Designing a minibinder against a DUF7832 domain

A tryptophan on a short helical stretch is the most distinctive residue of this site on the DUF7832 domain-containing protein from Fluviicola. Nearby lie a glycine-rich loop and a second patch with arginine, leucine, methionine and tyrosine side chains. The starting minibinder has 77 residues and meets the site with two helices. All structures and binding effects here come from computer modelling, not from measurement.

The target sequence, which may be one domain of the protein, is: MASIDQANWHYGGDFPKGLPKENGGTHIGMYLNWIIDNNLLEKTFLEDSAEGIQKVKSRKITGREFLFEYCDEKLLEYFLNEEGLEFTTRYYKRLGTYMYDYDELLKGKYDSLYEIPNTWENYDLITTKITKEFEKWKSRRTKKSWQFWKK

The starting binder sequence is: DEEELEEEIELLLRLLRRIDRALEAVRNAQEFIEENGEGSEEGEEAMNELSRINDKLQEMAIKIYRRIRELEEELEQ

Here is the predicted structure of the unmutated complex.
Amino acid sequence: MASIDQANWHYGGDFPKGLPKENGGTHIGMYLNWIIDNNLLEKTFLEDSAEGIQKVKSRKITGREFLFEYCDEKLLEYFLNEEGLEFTTRYYKRLGTYMYDYDELLKGKYDSLYEIPNTWENYDLITTKITKEFEKWKSRRTKKSWQFWKK
Amino acid sequence: DEEELEEEIELLLRLLRRIDRALEAVRNAQEFIEENGEGSEEGEEAMNELSRINDKLQEMAIKIYRRIRELEEELEQ
Repeated sequence: MASIDQANWHYGGDFPKGLPKENGGTHIGMYLNWIIDNNLLEKTFLEDSAEGIQKVKSRKITGREFLFEYCDEKLLEYFLNEEGLEFTTRYYKRLGTYMYDYDELLKGKYDSLYEIPNTWENYDLITTKITKEFEKWKSRRTKKSWQFWKK
Repeated sequence: DEEELEEEIELLLRLLRRIDRALEAVRNAQEFIEENGEGSEEGEEAMNELSRINDKLQEMAIKIYRRIRELEEELEQ
């Protein structure tokens, strides 16, 4: 099954010495956390992971913990419902700006993106931006449909 | 000089598209190694080097996008 991103793609090579491998998944976990909070999961995956999803929604665990405990470190395409996958393909994958937004908002004084702390404060900052991009994407999708009908 | 700014933005978008294709190729190779090559010394070394390349390409993409945003802001003036 196709993968959107995985922590193990990041914690090899020049990954900062001394950081735990979980830090390679912080950006993935925050994004997946947002997917969960916005009900963009595929139905079967939601049902199979219901306990973990409830823990994320109540902030008992972070999206990074969910990624490692329930997802084998991988954000896979089949986790997402149709709307979630379409947005993620546009925003996270090819030519998407998620990593730019993550860097711009959160990197601050850190030398590496992998040093950004996995905190709810950082999650709240990045999710404000993700939600704005999601609403912008939905607005443009509606315009395209209307333009086709007018012609 | 709006025409020059628009031309630079277009060239940067074309570059960004090529970097994105390189990222896809790197990730496809990482997936191949996971499916077929884990446990070999060569597969493990390749995975580590591909992670380095992935990070470099991502850094390049971020810088290019930042430059595009700067140029778009100049056009606004």

Each mutant is made from, and compared with, the parent sequence, meaning the best design so far. All mutations are in the binder.

What happens when Leu16, in the first helix, becomes Pro? Predicted binding is weaker. Leu16 rests against the target's Leu95, whereas the mutant cannot be placed reliably on the target. Proline shortens the hydrophobic side chain and lacks the backbone NH that a helix needs, so it probably harms both the contact and the helix.

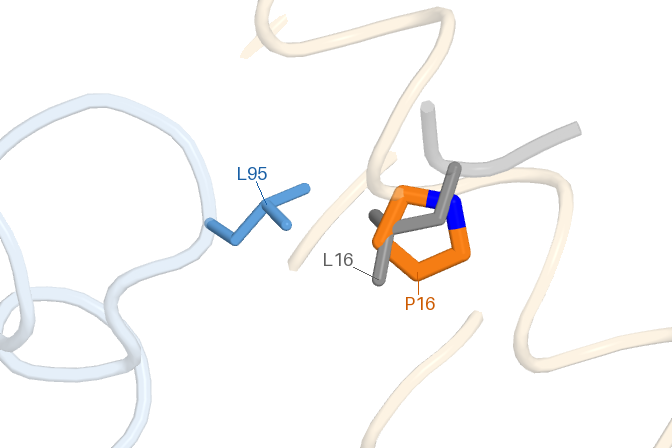
Leu16 to Pro beside the target's Leu95, with the old side chain in gray, the new one in orange and target residues in blue. Only one of the repeated predictions is pictured each time, with dashes for its possible hydrogen bonds; the text follows the consensus of the predictions, so the two can differ.

How does Gln58 to Glu, in the second helix, fare? It scores below the parent. Gln58 lies against the target's Met99, and the mutant's docking is uncertain. The two side chains have nearly the same shape, which suggests that a negative charge is unwelcome beside this nonpolar neighbor.

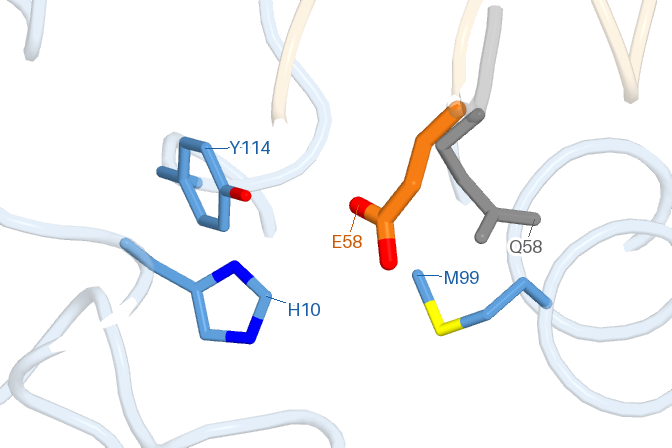
Gln58 to Glu with the target's His10, Met99 and Tyr114.

What about Glu24 to Lys, Gln30 to Trp and Glu34 to Met together? This mutant is a much poorer predicted binder, with no dependable binding arrangement. In the parent, Glu24 grazes the target's Arg94, Gln30 leans on Trp9, and Glu34 hydrogen-bonds to Gln6 and Asn8. Like charges near Arg94, extra bulk by Trp9 or the lost hydrogen bonds could each contribute, and none can be singled out.

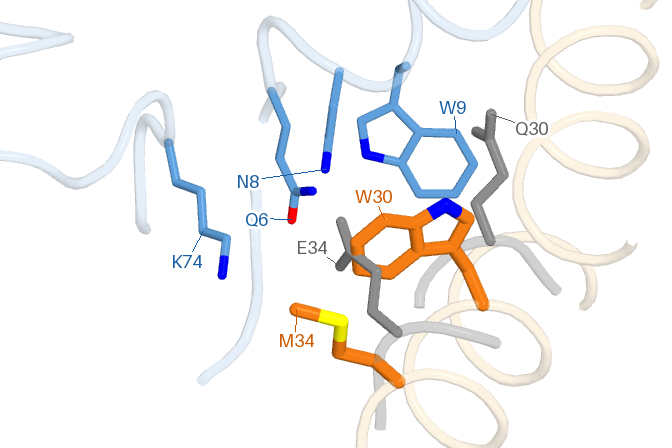
Gln30 to Trp and Glu34 to Met with the target's Gln6, Asn8, Trp9 and Lys74.

Does Gln58 to Tyr change the picture? It is computed to be unfavorable, and the model again cannot settle on a placement. An aromatic ring might seem a good partner for the target's Met99, but it may need more room than there is. Taken with the glutamate result, this suggests that position 58 suits a neutral side chain of moderate size.

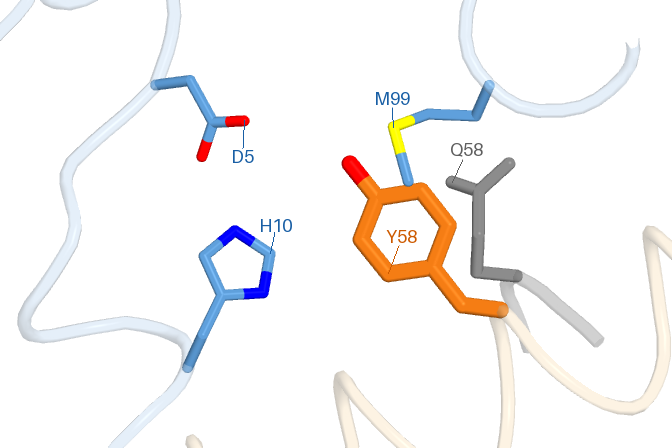
Gln58 to Tyr with the target's Asp5, His10 and Met99.

What is the effect of Arg69 to Val, late in the second helix? It is predicted to be tolerated, and the parent is kept. Arg69 lies against the target's Tyr100, while the shorter valine makes no lasting contact. The binder's Arg66 gains a salt bridge to the target's Glu104, so the lost contact may be either minor or offset.

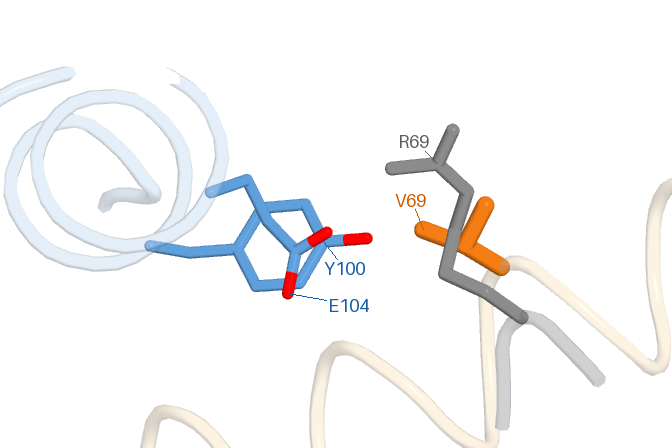
Arg69 to Val with the target's Tyr100 and Glu104.

And Ser51 to Leu, in the second helix? It is predicted to be severely damaging. Ser51 hydrogen-bonds to the backbone of the target's Trp9 and sits against Gly12, while the mutant has no trustworthy docked structure. Glycine lets a partner come close to the backbone, so leucine probably has too little room, and it also lacks the hydroxyl for the hydrogen bond.

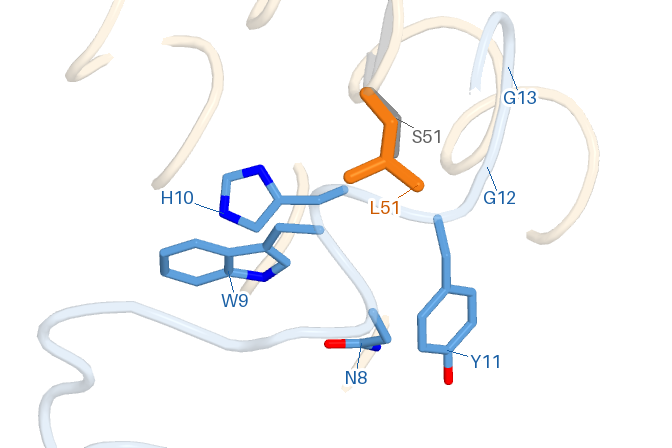
Ser51 to Leu, laid onto the parent's pose, with the target's Asn8, Trp9, His10, Tyr11, Gly12 and Gly13.

How does Glu24 to Gln, in the first helix, compare? Predicted binding is essentially unchanged, so Glu24 stays. The glutamate only brushes the target's Arg94, and glutamine holds no regular contact. The charge seems to contribute little in this parent.

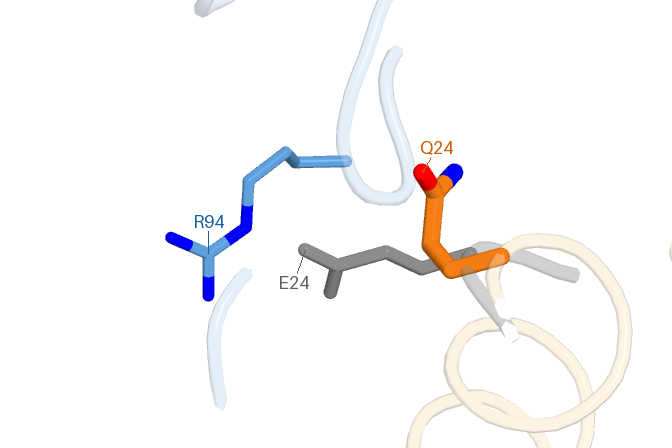
Glu24 to Gln with the target's Arg94.

What follows from Arg21 to Asp, one turn earlier? It is predicted to be advantageous, and the mutant becomes the parent sequence. Arg21 has no stable contact, but Asp21 forms a salt bridge with the target's Arg94, which already pairs with the binder's Asp20. Replacing a positive charge with a negative one likely suits this basic spot. The binder's Asn54 also gains a hydrogen bond to the target's His10.

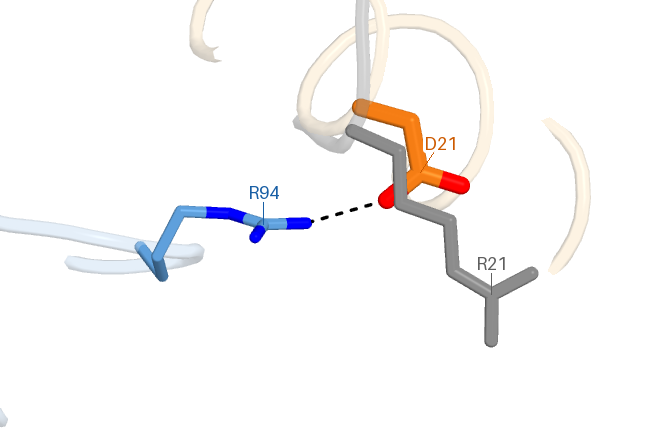
Arg21 to Asp with the target's Arg94.

What comes of combining Arg27 to His, Asp55 to Asn and Glu73 to Asp? Predicted binding is much stronger, and all three mutations are carried forward. His27 lies against the target's Trp9, as the arginine does. Asn55 keeps the aspartate's hydrogen bond and close contact with Tyr114 and adds a hydrogen bond to the backbone of His10, plausibly because an amide can donate where a carboxylate only accepts. Position 73 has no persistent contact before or after. Contact with the target's Met99 shifts from the binder's Gln58 to Ile62. The new hydrogen bond is a tempting explanation, but the gain belongs to the set.

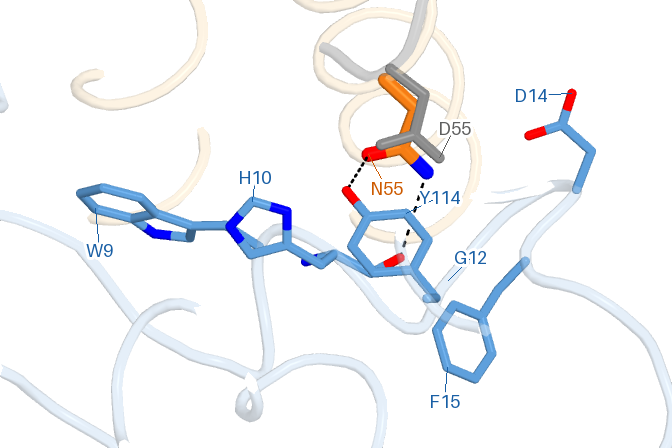
Asp55 to Asn with the target's Trp9, His10, Gly12, Asp14, Phe15 and Tyr114.

What if His27 now becomes Gln? The mutant is a poorer predicted binder. Glutamine still touches the target's Trp9, but hydrogen bonds elsewhere disappear, from the binder's Gln30 to the Trp9 backbone and from Asn54 to the target's His10. A compact ring may seat the tryptophan better than a flexible chain does. This supports keeping histidine, without showing how much of the previous gain it supplies.

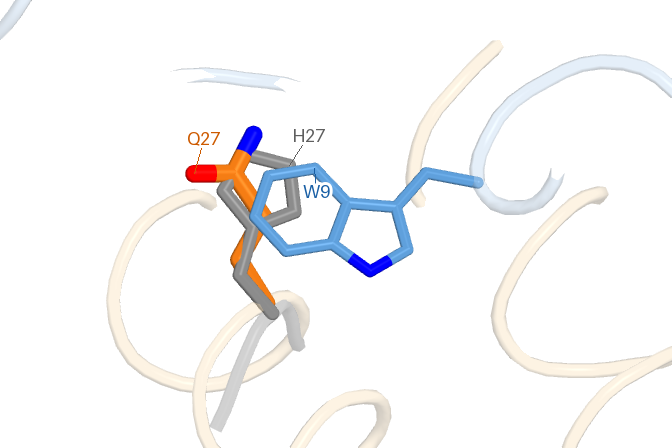
His27 to Gln with the target's Trp9.

How does Gln30 to Leu, in the first helix, score? It is about level with the parent and is not adopted. Leucine keeps the contact with the target's Trp9 but cannot make glutamine's hydrogen bond to its backbone. The binder's Ser51 gains a hydrogen bond to the Gly12 backbone, while Asn54 loses its bond to His10. Nonpolar contact may roughly make up for the polar contact given up.

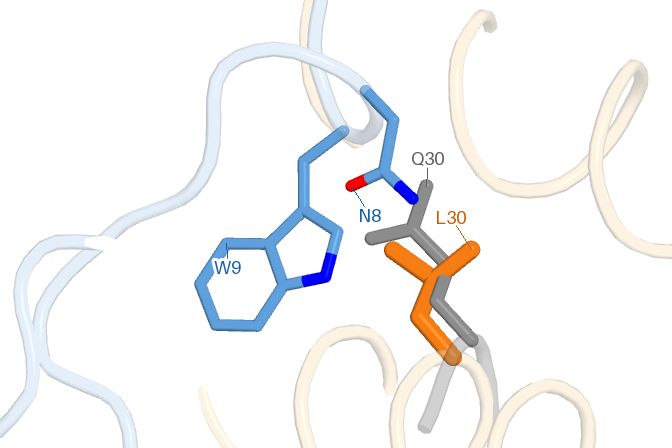
Gln30 to Leu with the target's Asn8 and Trp9.

What does Arg17 to His do in the first helix? It is computed to be neutral, and Arg17 remains. Both side chains touch the target's Leu95, so either seems adequate for this contact.

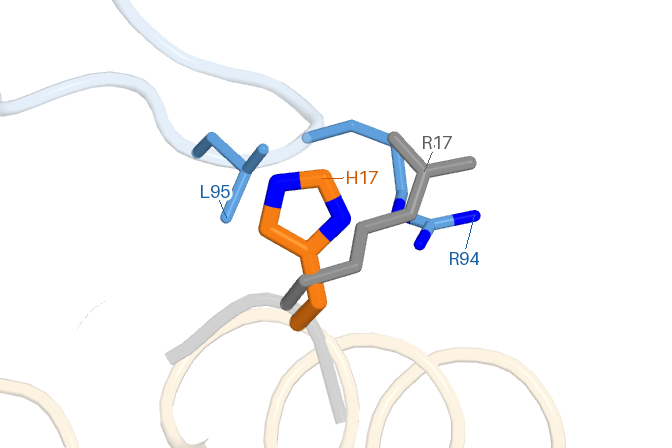
Arg17 to His with the target's Arg94 and Leu95.

And Glu38 to Lys, in the loop between the helices? Predicted binding hardly moves, and the parent stands. Glu38 just skims the target's Asn8, and lysine finds no steady partner. The binder's Glu34 ends up near the like-charged Asp72 of the target, with no evident net cost. Position 38 is probably too peripheral for its charge to matter much.

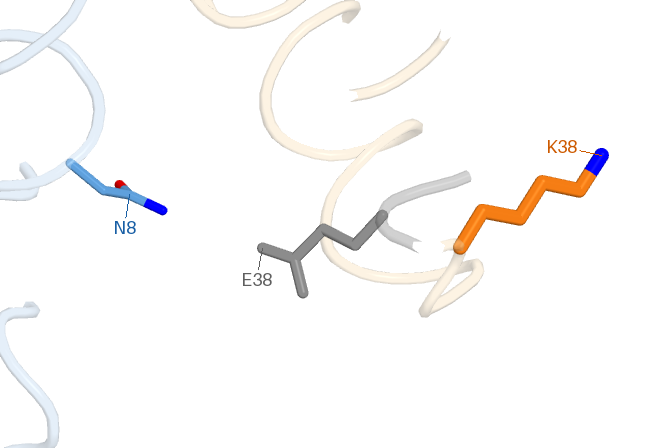
Glu38 to Lys with the target's Asn8.

How does Arg69 to Val behave in the current parent? It is again predicted to be tolerated and is not kept. This time valine retains the contact with the target's Tyr100, and the binder's Arg66 once more gains a salt bridge to Glu104. The outcome is the same with or without the Tyr100 contact, which suggests that position 69 carries little of the interface.

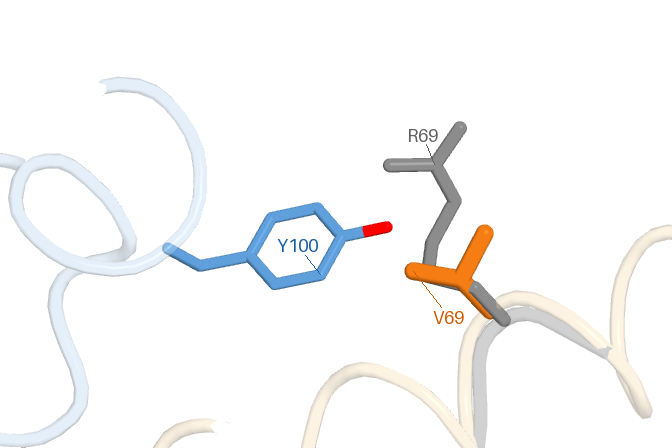
Arg69 to Val with the target's Tyr100.

What results from Asn48 to Glu, in the second helix? It scores below the parent. Hydrogen bonding to the backbone of the target's Gly13 survives, but the snug contact with Gly12 goes, as does the bond from the binder's Gln30 to the Trp9 backbone. A longer, negative side chain may fit poorly along this loop, which also carries the target's Asp14.

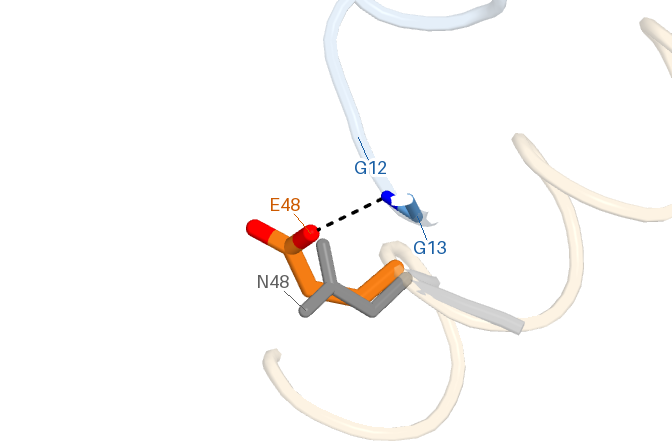
Asn48 to Glu with the target's Gly12 and Gly13.

What about Gln30 to Tyr? The mutant is a better predicted binder and becomes the parent sequence. Glutamine touches the target's Trp9 and hydrogen-bonds to its backbone, whereas tyrosine covers both Asn8 and Trp9 and bonds to the Asn8 backbone. The binder's Glu34 gains a hydrogen bond to Asn8, and Ser51 gains one to the Gly12 backbone, while Asn54 loses its bond to His10. Tyrosine may succeed by offering both a broad surface and a polar group, since leucine merely matches glutamine. The earlier tryptophan comes with other mutations, so it says little about rings here.

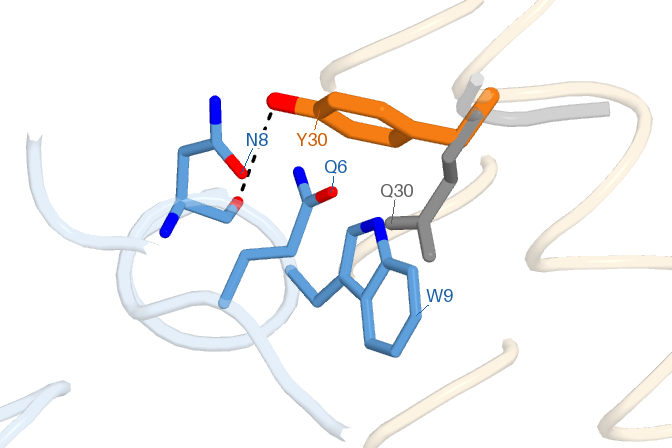
Gln30 to Tyr with the target's Gln6, Asn8 and Trp9.

What happens with Asn48 to Ser? Predicted binding stays much the same, and Asn48 is retained. Serine preserves the hydrogen bonding to the backbone of the target's Gly13. Glutamate preserves it too, so the difference between them more likely reflects size or charge.

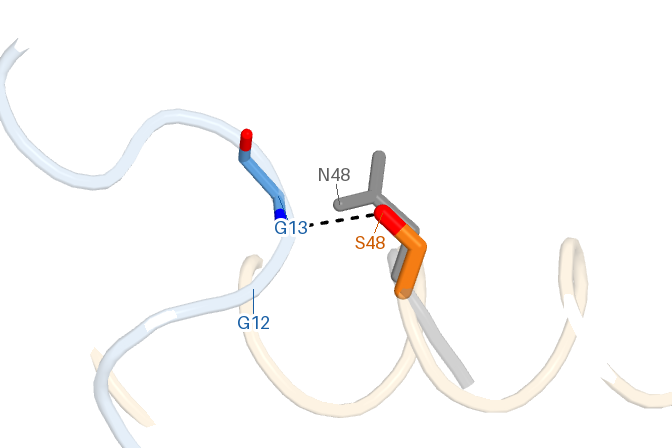
Asn48 to Ser with the target's Gly12 and Gly13.

The best design overall carries Arg21 to Asp, Arg27 to His, Gln30 to Tyr, Asp55 to Asn and Glu73 to Asp. It is a much better predicted binder than the starting design, and its interface is modelled with confidence.

Its sequence is: DEEELEEEIELLLRLLRRIDDALEAVHNAYEFIEENGEGSEEGEEAMNELSRINNKLQEMAIKIYRRIRELEDELEQ

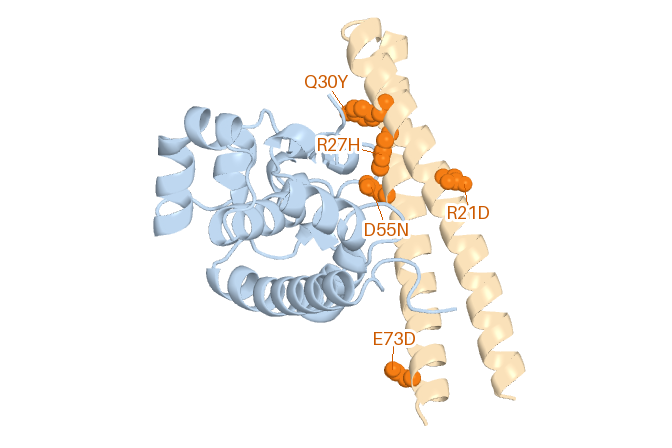
The whole final complex, with the target in pale blue, the binder in pale orange and the side chains that differ from the start as orange spheres.

Around the target's Trp9, the predictions favor rings at binder positions 27 and 30, namely histidine and a tyrosine that also bonds to the Asn8 backbone. Along the glycine loop they favor small, neutral polar residues, with serine at 51 and asparagine or serine at 48. Asn55 links the His10 backbone and Tyr114, though its benefit is not tested alone. The target's Arg94 suits acidic partners, especially Asp21 beside Asp20, and Glu24 also pairs with it in the final model.

On the nonpolar patch, the predictions favor keeping Leu16 against the target's Leu95 and Gln58 against Met99. The binder's Ile62 and Tyr65 cover the surface around Tyr100, and Arg52 and Arg66 pair with Asp14 and Asp103, although these positions are not varied. Positions 17, 38 and 69 accept the replacements tried. The predictions argue against proline at 16, bulk at 51, glutamate at 48, glutamine at 27, and an acid or a large ring at 58.